Engineer: What is the target, and which part of it does the binder sit on?

Analyst: The target is ribonuclease VapC, from bacteria, and VapC proteins are the toxin halves of toxin-antitoxin pairs. The site is a mostly helical, greasy surface: Met21 and Leu24 on one side, Leu53, Trp56 and Leu57 on another. Charges surround it, with Arg18 and Arg25 positive and Glu39 and Glu49 negative.

Engineer: These are the two chains, the binder being a 65-residue minibinder of three helices.
Target: MDTSVWLEFLKAGKASVRAEMNLLRSRGEVAMVGVVMAELLQGAQSQQELEQLTDWLTALPYLAETEETWARAGNLSFQLRRRGAAGSLLDLLIAALAIEHGCEVYTADEHFRRIPGVKLYKAGG
Starting binder: SSDEYLSRFVAAAERVLRRSGGKPDREDVDEIFELGLDLIENSDLSEREERIIFILALIADQSAQ

Predicted starting complex, target first:
């Protein structure tokens, strides 16, 4: 079974970045999703930055949203509410894509831990 | 300055890729990967900028696989 790692994280420190990068480079394929791509592009400070990011970010394998993806995200939101929890629709969309493709989510965001069916990629277990 | 980090990485990475004829070997990929780490470790980057360089270095690394 192929495992893909989604990149959604915030770096904590320089030393941990080197260890994390080496571990990710050794473990598996990384895929892009529209939410992450849009988030990165919307922050561009110049046309040059936007164009360079677009060129590079589209080089990753891309997992496209479908009607089923959106329906799954809605169902995840419903399930969370029944448990007294909440999650942003954007996070639930990322989760839905990961579930659909049997992928793990690489993130430092603790909110993903509560989403039913999501597998989190963790360095060192 | 806000997009200088990206131009520095991209220009250097593209030079390595062009030098290798678009078919980088392990040493070429390691060079690009270390360039990304060097920028993150030795430049005053924002959190967003570090995240971007992190991702780009991984993209470059996957291109040789």
């Amino acid at each position: 079974m192929d495992t893909s790692v989604w990149l959604e994280f915030l770096k904590a420190g320089k030393a941990s970045v080197r260890a994390e990068m080496n571990l990710l480079r050794s473990r598996g394929e990384v895929a892009m999703v529209g939410v992450v791509m849009a988030e990165l592009l919307q922050g561009a400070q110049s046309q040059q930055e936007l164009e360079q990011l677009t060129d590079w970010l589209t080089a990753l394998p891309y997992l496209a949203e479908t009607e089923e993806t959106w329906a799954r995200a809605g169902n995840l939101s419903f399930q969370l509410r029944r448990r007294g929890a909440a999650g942003s629709l954007l996070d639930l969309l990322i989760a839905a894509l990961a579930i659909e493709h049997g992928c793990e989510v690489y993130t430092a965001d603790e909110h993903f831990r509560r989403i039913p069916g999501v597998k989190l990629y963790k360095a060192g277990g | 300055s806000s997009d200088e980090y990206l131009s520095r990485f991209v220009a250097a990475a593209e030079r390595v890729l062009r030098r290798s004829g678009g078919k980088p070997d392990r040493e070429d990929v390691d060079e690009i990967f270390e360039l990304g780490l060097d920028l993150i470790e030795n430049s005053d980057l924002s959190e967003r900028e570090e995240r971007i360089i992190f991702i780009l270095a991984l993209i470059a690394d996957q291109s040789a696989q």

Analyst: All structures and effects here are computed from modelled interfaces, not measured in experiments. In the starting model, helix 1 lies near the target's Trp56, helix 2 places acids by Arg18 and Arg25, and helix 3 runs through the middle.

Engineer: Take that as the parent. Would E50Q, on helix 3, hurt how the binder sticks to the target?

Analyst: No, likely no real effect, so the parent stays. Glu50 has no steady target contact. Gln50 packs against the target's Phe9, while the binder's Phe33 loses its touch on Asn22. Swapping a charge for a neutral side chain probably matters little where the charge has no partner.

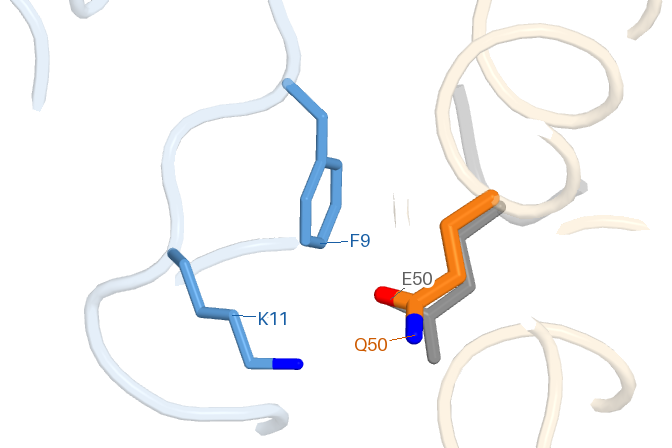
E50Q in close-up, with the old side chain gray, the new one orange, and target residues Phe9 and Lys11 blue. Each close-up shows one of several predicted models, with close polar atoms joined by dashes; only those that persist from model to model count as bonds in the text.

Engineer: Should I expect the L37F, E50R double mutant to boost binding? Position 37 is on helix 2.

Analyst: No, expect a decline, so the parent is kept. Leu37 packs on the target's Arg18 and Met21; Phe37 keeps only Arg18. Arg50 finds no steady partner. The bulkier ring may fit poorly beside Met21, but the two changes come together, so neither can be blamed alone.

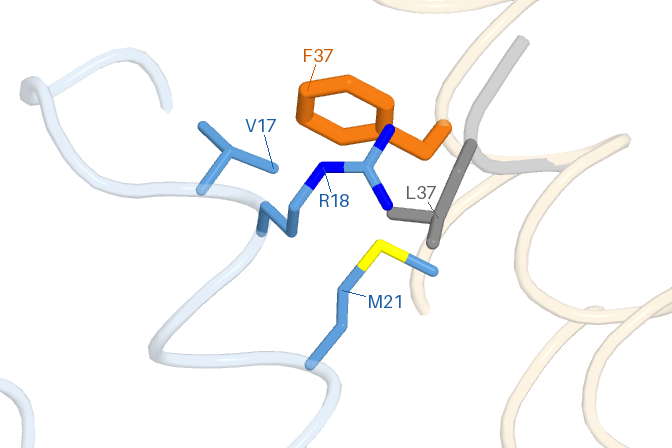
L37F in close-up, with target residues Val17, Arg18 and Met21.

Engineer: Would L37H with E47L, on helix 3, disrupt binding to the target?

Analyst: Yes, binding is predicted to be disrupted, and the parent stands. His37 holds on to Met21 and gains a hydrogen bond to the target's Asn22, but loses Arg18. Leu47, like Glu47 before it, makes only marginal contact around Leu10 and Lys11. A polar ring may be a poor trade for leucine here, though the pair hides each change's share.

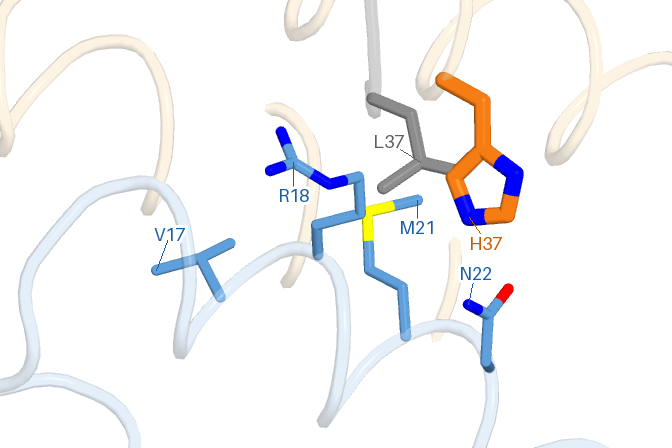
L37H in close-up, with target residues Val17, Arg18, Met21 and Asn22.

Engineer: Would F54Q plus D61E, both on helix 3, hurt how this binder sticks?

Analyst: Yes, it's predicted to hurt, so neither change is carried forward. Phe54 packs on five target residues: Phe9, Val17, Glu20, Met21 and Leu24. Gln54 reaches only Leu10 and Met21. Glu61 keeps Asp61's salt bridge with Arg25. Putting a polar side chain in a greasy pocket is a likely cost, but this mutant doesn't separate it from D61E.

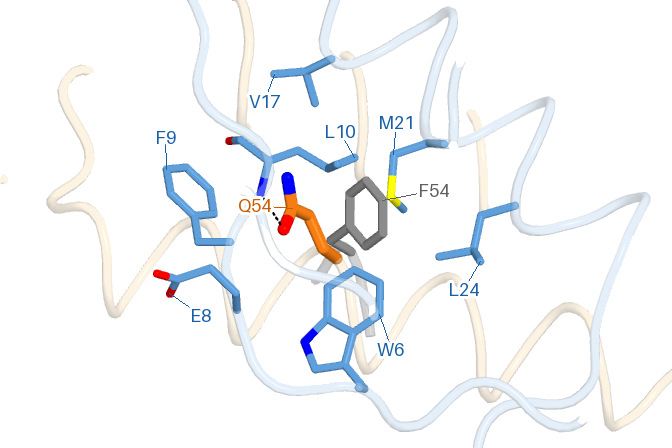
F54Q in close-up, with target residues Trp6, Glu8, Phe9, Leu10, Val17, Met21 and Leu24.

Engineer: Should I expect L56F, also on helix 3, to boost binding?

Analyst: No, expect a decline; the parent remains. Phe56 packs on the target's Trp56 just as Leu56 does. The losses are on the binder's first stretch: Asp3 drops its hydrogen bond to Ser46, Tyr5 drops its own to Glu49, and Leu6 comes off Glu49. Perhaps the larger ring pushes helix 1 slightly out of place.

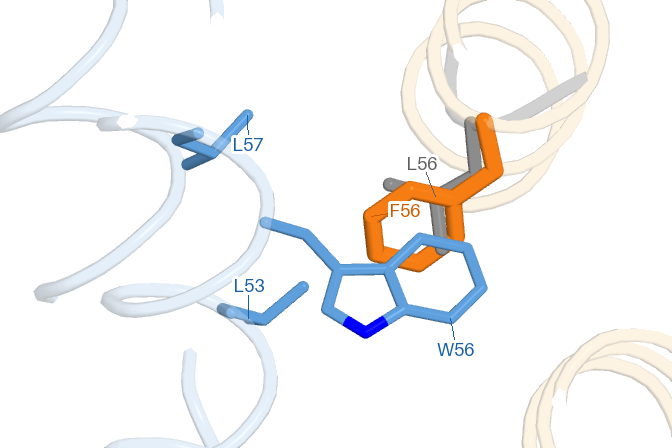
L56F in close-up, with target residues Leu53, Trp56 and Leu57.

Engineer: Would L6K on helix 1, together with L58R on helix 3, disrupt binding?

Analyst: Yes, badly, by the prediction, and the parent is unchanged. Leu6 packs on the target's Glu49, Gln52 and Leu53, and Leu58 on Leu24 and Arg25. The mutant's placement is too uncertain to read new contacts from. Arg58 would bring a positive charge towards Arg25, a plausible problem, but the two changes can't be told apart.

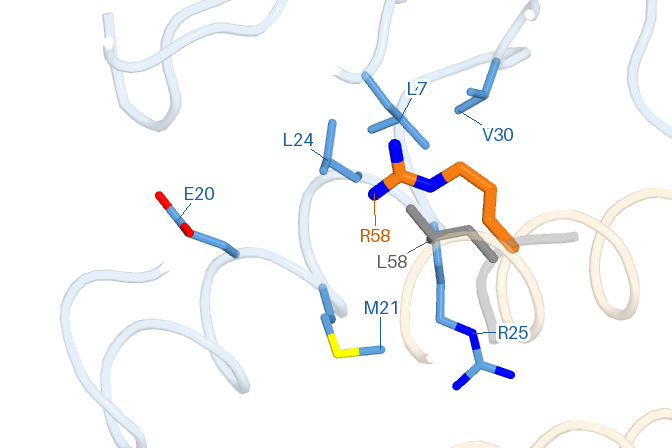
L58R laid onto the earlier design's pose, with target residues Leu7, Glu20, Met21, Leu24, Arg25 and Val30.

Engineer: Would F54Y hurt how the binder sticks? It keeps the ring.

Analyst: Yes, it's predicted to hurt, so Phe54 stays. Tyr54 still packs on the target's Phe9, Met21 and Leu24 and adds Leu10, but gives up Val17 and Glu20. Asp3 and Tyr5 also lose their hydrogen bonds to Ser46 and Glu49. The extra hydroxyl is probably unwelcome in such greasy surroundings.

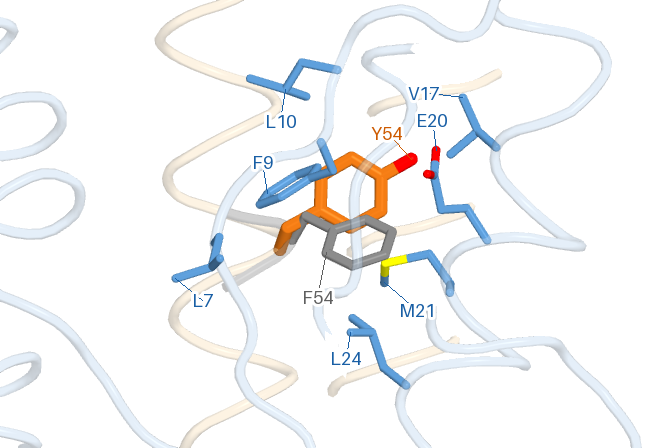
F54Y in close-up, with target residues Leu7, Phe9, Leu10, Val17, Glu20, Met21 and Leu24.

Engineer: Should I expect D3R, in the leading loop, with A60I, on helix 3, to boost binding?

Analyst: No, a decline is expected, and the parent holds. Asp3 hydrogen-bonds to the target's Ser46; Arg3 merely grazes Gln45. Ala60 only brushes Trp56, and Ile60 has no steady contact at all. Leu6 also loses Gln52 and Leu53. The lost hydrogen bond may contribute, but the pair leaves the cause open.

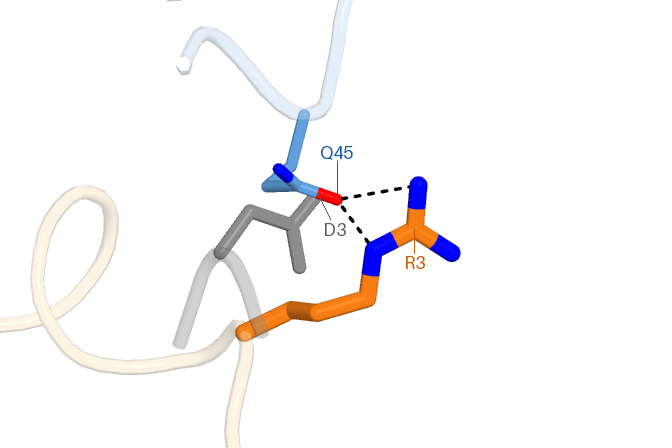
D3R in close-up, with the old binder laid onto the new pose and target residue Gln45.

Engineer: Would R48Q and D61R, both on helix 3, disrupt binding to the target?

Analyst: Yes, a large loss is predicted, so the parent stays. Arg48 has a salt bridge with the target's Glu49 and hydrogen bonds to the backbone of Leu40 and Gly43. Asp61 has a salt bridge with Arg25. The mutant has no trustworthy placement, but it removes one charge pair and sets arginine towards arginine, which probably costs it.

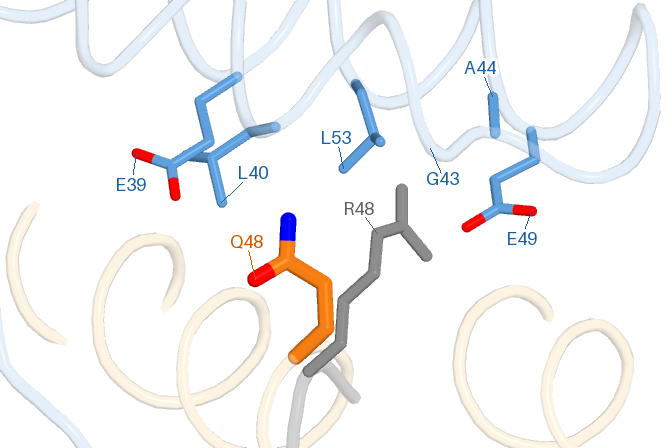
R48Q laid onto the earlier design's pose, with target residues Glu39, Leu40, Gly43, Ala44, Glu49 and Leu53.

Engineer: Would D61E by itself hurt how the binder sticks? The charge is the same.

Analyst: Yes, it's predicted to hurt, and Asp61 is retained. Glu61 still packs on the target's Arg25 and keeps the salt bridge, so its own contacts don't explain the result. Elsewhere, Phe9 leaves Trp56, Phe33 leaves Asn22 and Arg51 leaves Leu40. The longer side chain may suit this spot less well.

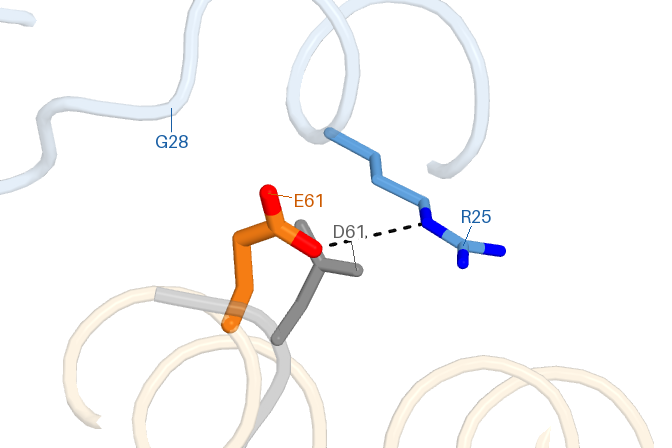
D61E in close-up, with target residues Arg25 and Gly28.

Engineer: Should I expect L6Y on helix 1 and R51Q on helix 3 to boost binding?

Analyst: No, the prediction is a decline, and the parent is kept. Tyr6 hydrogen-bonds to and packs on the target's Glu49, but abandons Gln52 and Leu53. Arg51 has a salt bridge with Glu39 and packs on Leu40; Gln51 makes only faint contact there. Losing that charge pair is a likely cost, though L6Y may share the blame.

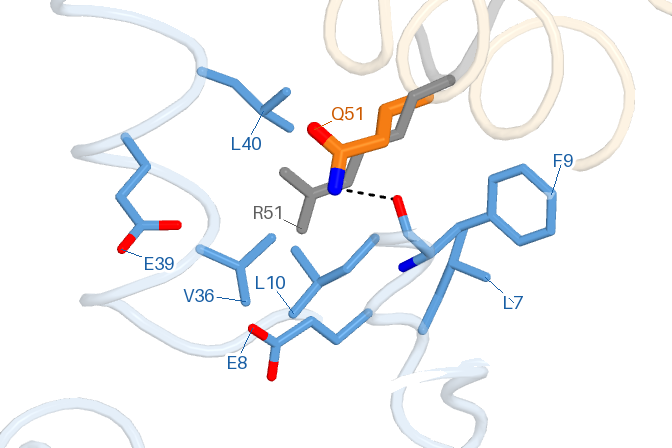
R51Q in close-up, with target residues Leu7, Glu8, Phe9, Leu10, Val36, Glu39 and Leu40.

Engineer: Would E47D, on helix 3, disrupt binding?

Analyst: No, it's predicted to enhance binding, so Asp47 joins the parent. The contacts don't say why: Glu47 skims the target's Leu10 and Lys11, Asp47 skims Phe9, and Phe33 even loses Asn22. The charge is unchanged and the side chain is shorter, which is all that can safely be said.

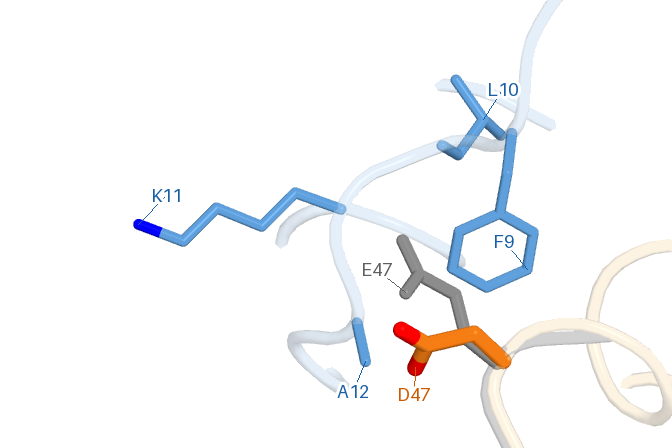
E47D in close-up, with target residues Phe9, Leu10, Lys11 and Ala12.

Engineer: From this new parent, would S7R on helix 1 with L58E on helix 3 hurt how the binder sticks?

Analyst: Yes, severely, by the prediction; the Asp47 parent remains. Ser7 hydrogen-bonds to the target's Gln48, and Leu58 now packs on Trp6, Leu24, Arg25 and Val30. No reliable placement emerges for the mutant. A charge among those greasy residues is a likely penalty, even with Arg25 nearby, but S7R comes along with it.

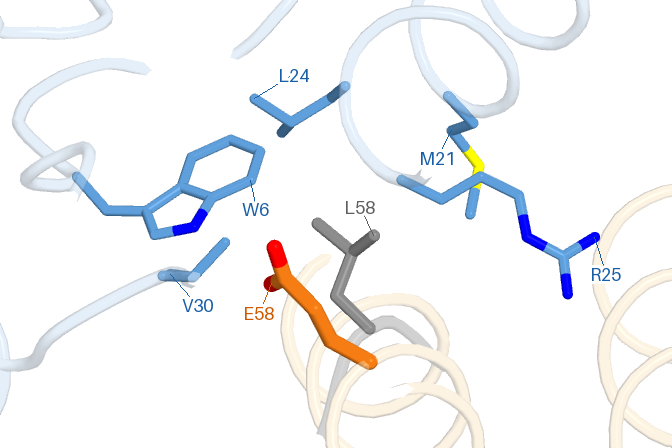
L58E laid onto the earlier design's pose, with target residues Trp6, Met21, Leu24, Arg25 and Val30.

Engineer: Should I expect L6I on helix 1 and F33G on helix 2 to boost binding?

Analyst: No, expect a steep decline, with the parent unchanged. Ile6 still packs on the target's Glu49 and Leu53, losing Gln52. Phe33 packs on Met21 and Arg25, while Gly33 scarcely reaches Arg25. Glycine has no side chain to cover that surface, which probably matters, but L6I isn't tested separately.

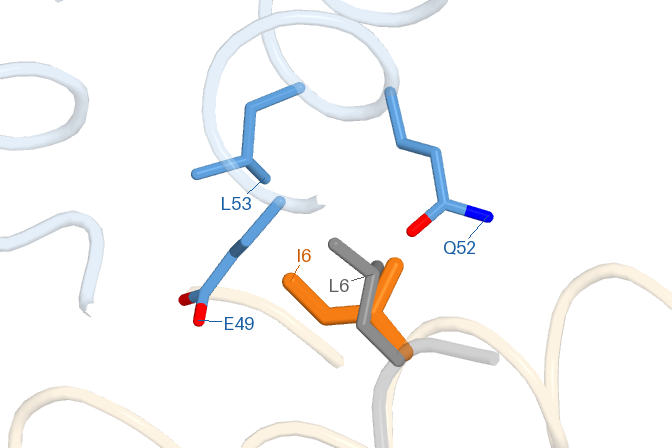
L6I in close-up, with target residues Glu49, Gln52 and Leu53.

Engineer: Would V10M on helix 1 with F33W on helix 2 disrupt binding to the target?

Analyst: No, the prediction is that it enhances binding, and both changes enter the parent. Trp33 keeps the target's Met21 and Arg25 and adds a hydrogen bond to Asn22. Met10 shifts from Trp56 to Gln52. There is a price: Asp3 trades its hydrogen bond to Ser46 for an uncomfortable nearness to Glu49. A larger aromatic that can also hydrogen-bond may suit position 33, but the gain belongs to the pair.

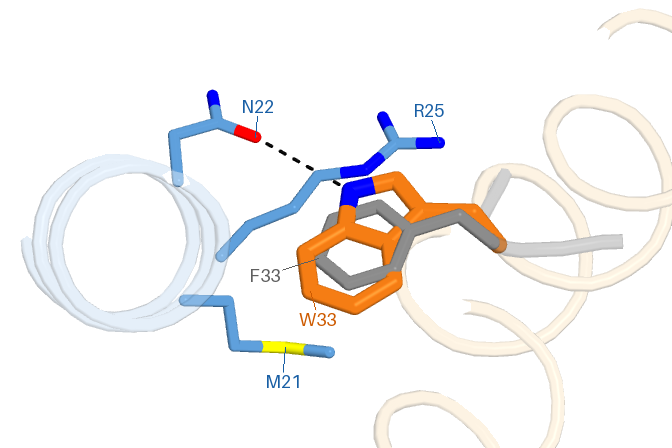
F33W in close-up, with target residues Met21, Asn22 and Arg25.

Engineer: Would E14K on helix 1 and L56I on helix 3 hurt how this parent sticks?

Analyst: No, likely no real effect, so neither change is adopted. Glu14 hydrogen-bonds to the target's Gln52 and Trp56; Lys14 swaps those for a salt bridge with Asp55 and still packs on Trp56. Ile56 packs on Trp56 as Leu56 does. Lysine's new charge pair may roughly offset the lost hydrogen bonds.

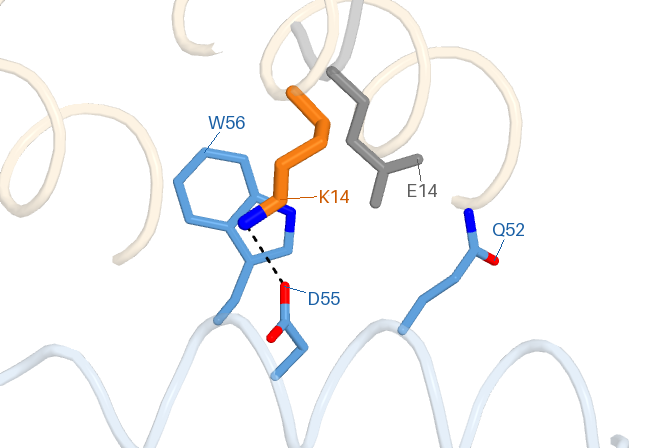
E14K in close-up, with target residues Gln52, Asp55 and Trp56.

Engineer: Should I expect A13V with E14L, neighbours on helix 1, to boost binding?

Analyst: No, expect a marked decline; the parent stays. Val13 packs on the target's Trp56, as Ala13 does. Leu14 packs on Glu49, Gln52 and Leu53 but loses Glu14's hydrogen bonds, and Arg48 lets go of Leu40's backbone. Leucine is perhaps a poor match for the polar Glu49 and Gln52, though the contacts alone don't account for so large a drop.

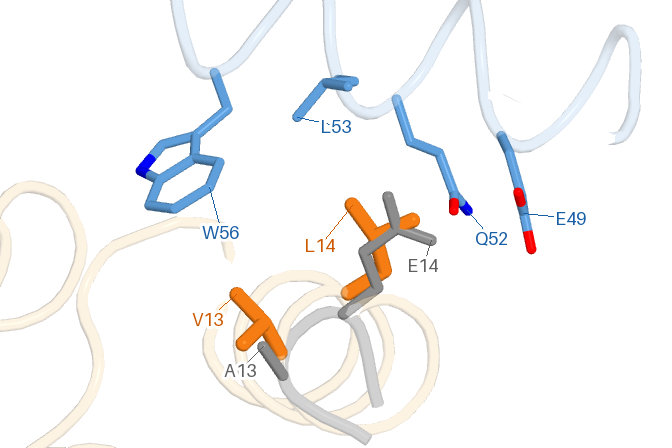
A13V and E14L in close-up, with the old binder laid onto the new pose and target residues Glu49, Gln52, Leu53 and Trp56.

Engineer: Would L56Y, on helix 3, disrupt binding?

Analyst: Yes, strongly, according to the prediction, so Leu56 remains. Tyr56 still packs on the target's Trp56. Around it, Glu14 stops packing on Trp56, Ile59 leaves Leu57 and Gln62 leaves Val30. A bulky ring seems to crowd this position, and the hydroxyl adds polarity.

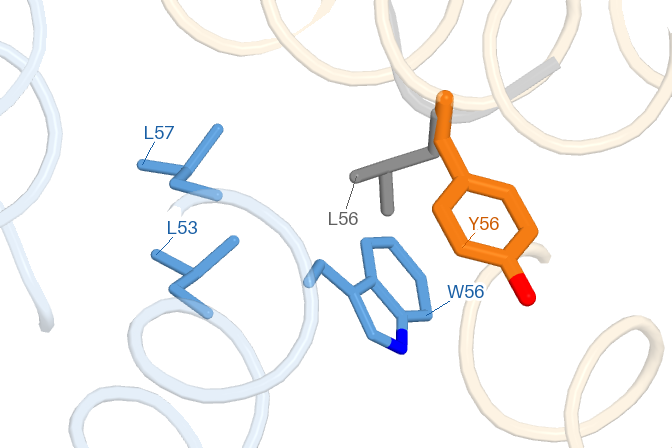
L56Y in close-up, with target residues Leu53, Trp56 and Leu57.

Engineer: Would A13M on helix 1 with F54M on helix 3 hurt how the binder sticks?

Analyst: No, it should help, by the prediction, and both changes are carried forward. Met13 packs on the target's Trp56, as Ala13 does. Phe54 touches Phe9, Met21 and Leu24; Met54 keeps Met21 and picks up Val17 and Tyr106. Met10 also regains Trp56. Flexible, greasy methionines may mould well to this surface, but the two changes aren't separated.

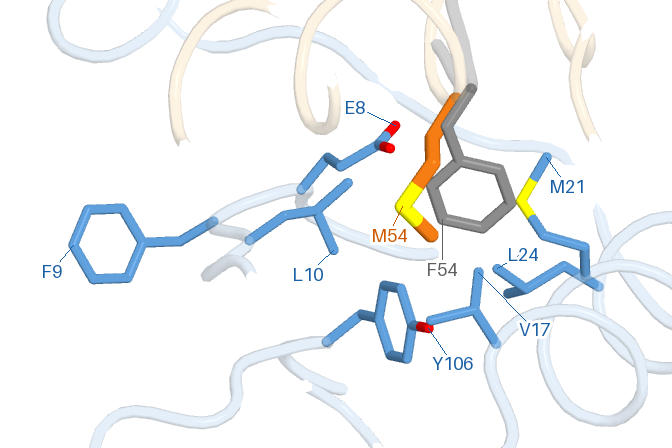
F54M in close-up, with target residues Glu8, Phe9, Leu10, Val17, Met21, Leu24 and Tyr106.

Engineer: Which design is best overall, then?

Analyst: This last mutant, which carries V10M, A13M, F33W, E47D and F54M. It is predicted to be far better than the start, with a confidently modelled interface.
Final binder: SSDEYLSRFMAAMERVLRRSGGKPDREDVDEIWELGLDLIENSDLSDREERIIMILALIADQSAQ

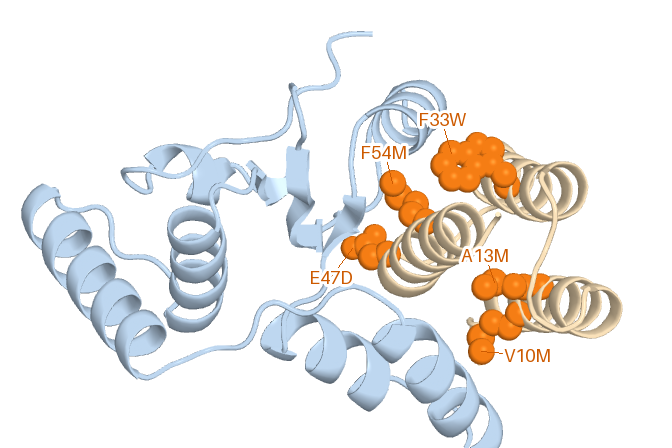
The whole final complex, with the target pale blue, the binder pale orange, and the side chains that differ from the start as orange spheres.

Engineer: So what does this target want from a binder?

Analyst: The predictions favor a greasy core ringed by matched charges. On helix 1, positions 10 and 13 work as methionines over the target's Trp56 and its neighbours. On helix 2, Trp33 covers Met21 and Arg25 and reaches Asn22, while Leu37 packs on Arg18 and Met21; both replacements tried at 37 come out worse, though always with a partner change.

On helix 3, position 54 wants a nonpolar side chain: tyrosine alone is worse, and methionine does well alongside A13M. Position 56 wants something leucine-sized, since both aromatic rings lose and isoleucine, tried with E14K, is tolerated. Leu58 should probably stay greasy, as both charged versions fail badly in pairs.

For charges, keep acids facing the target's arginines: Asp30 and Asp61 at Arg25; Glu34, Asp38 and Glu41 at Arg18. Only Asp61 is tested among these, and even glutamate is worse there. Keep Arg48 and Arg51 near Glu49 and Glu39, bearing in mind that their replacements are tried only in pairs.

Avoid polar side chains in the core, rings at 56, and arginine facing Arg25. Position 50 tolerates glutamine. Position 47 favors aspartate for reasons the contacts don't reveal, and Asp3, close to the target's Glu49 in the final model, remains a possible weak point.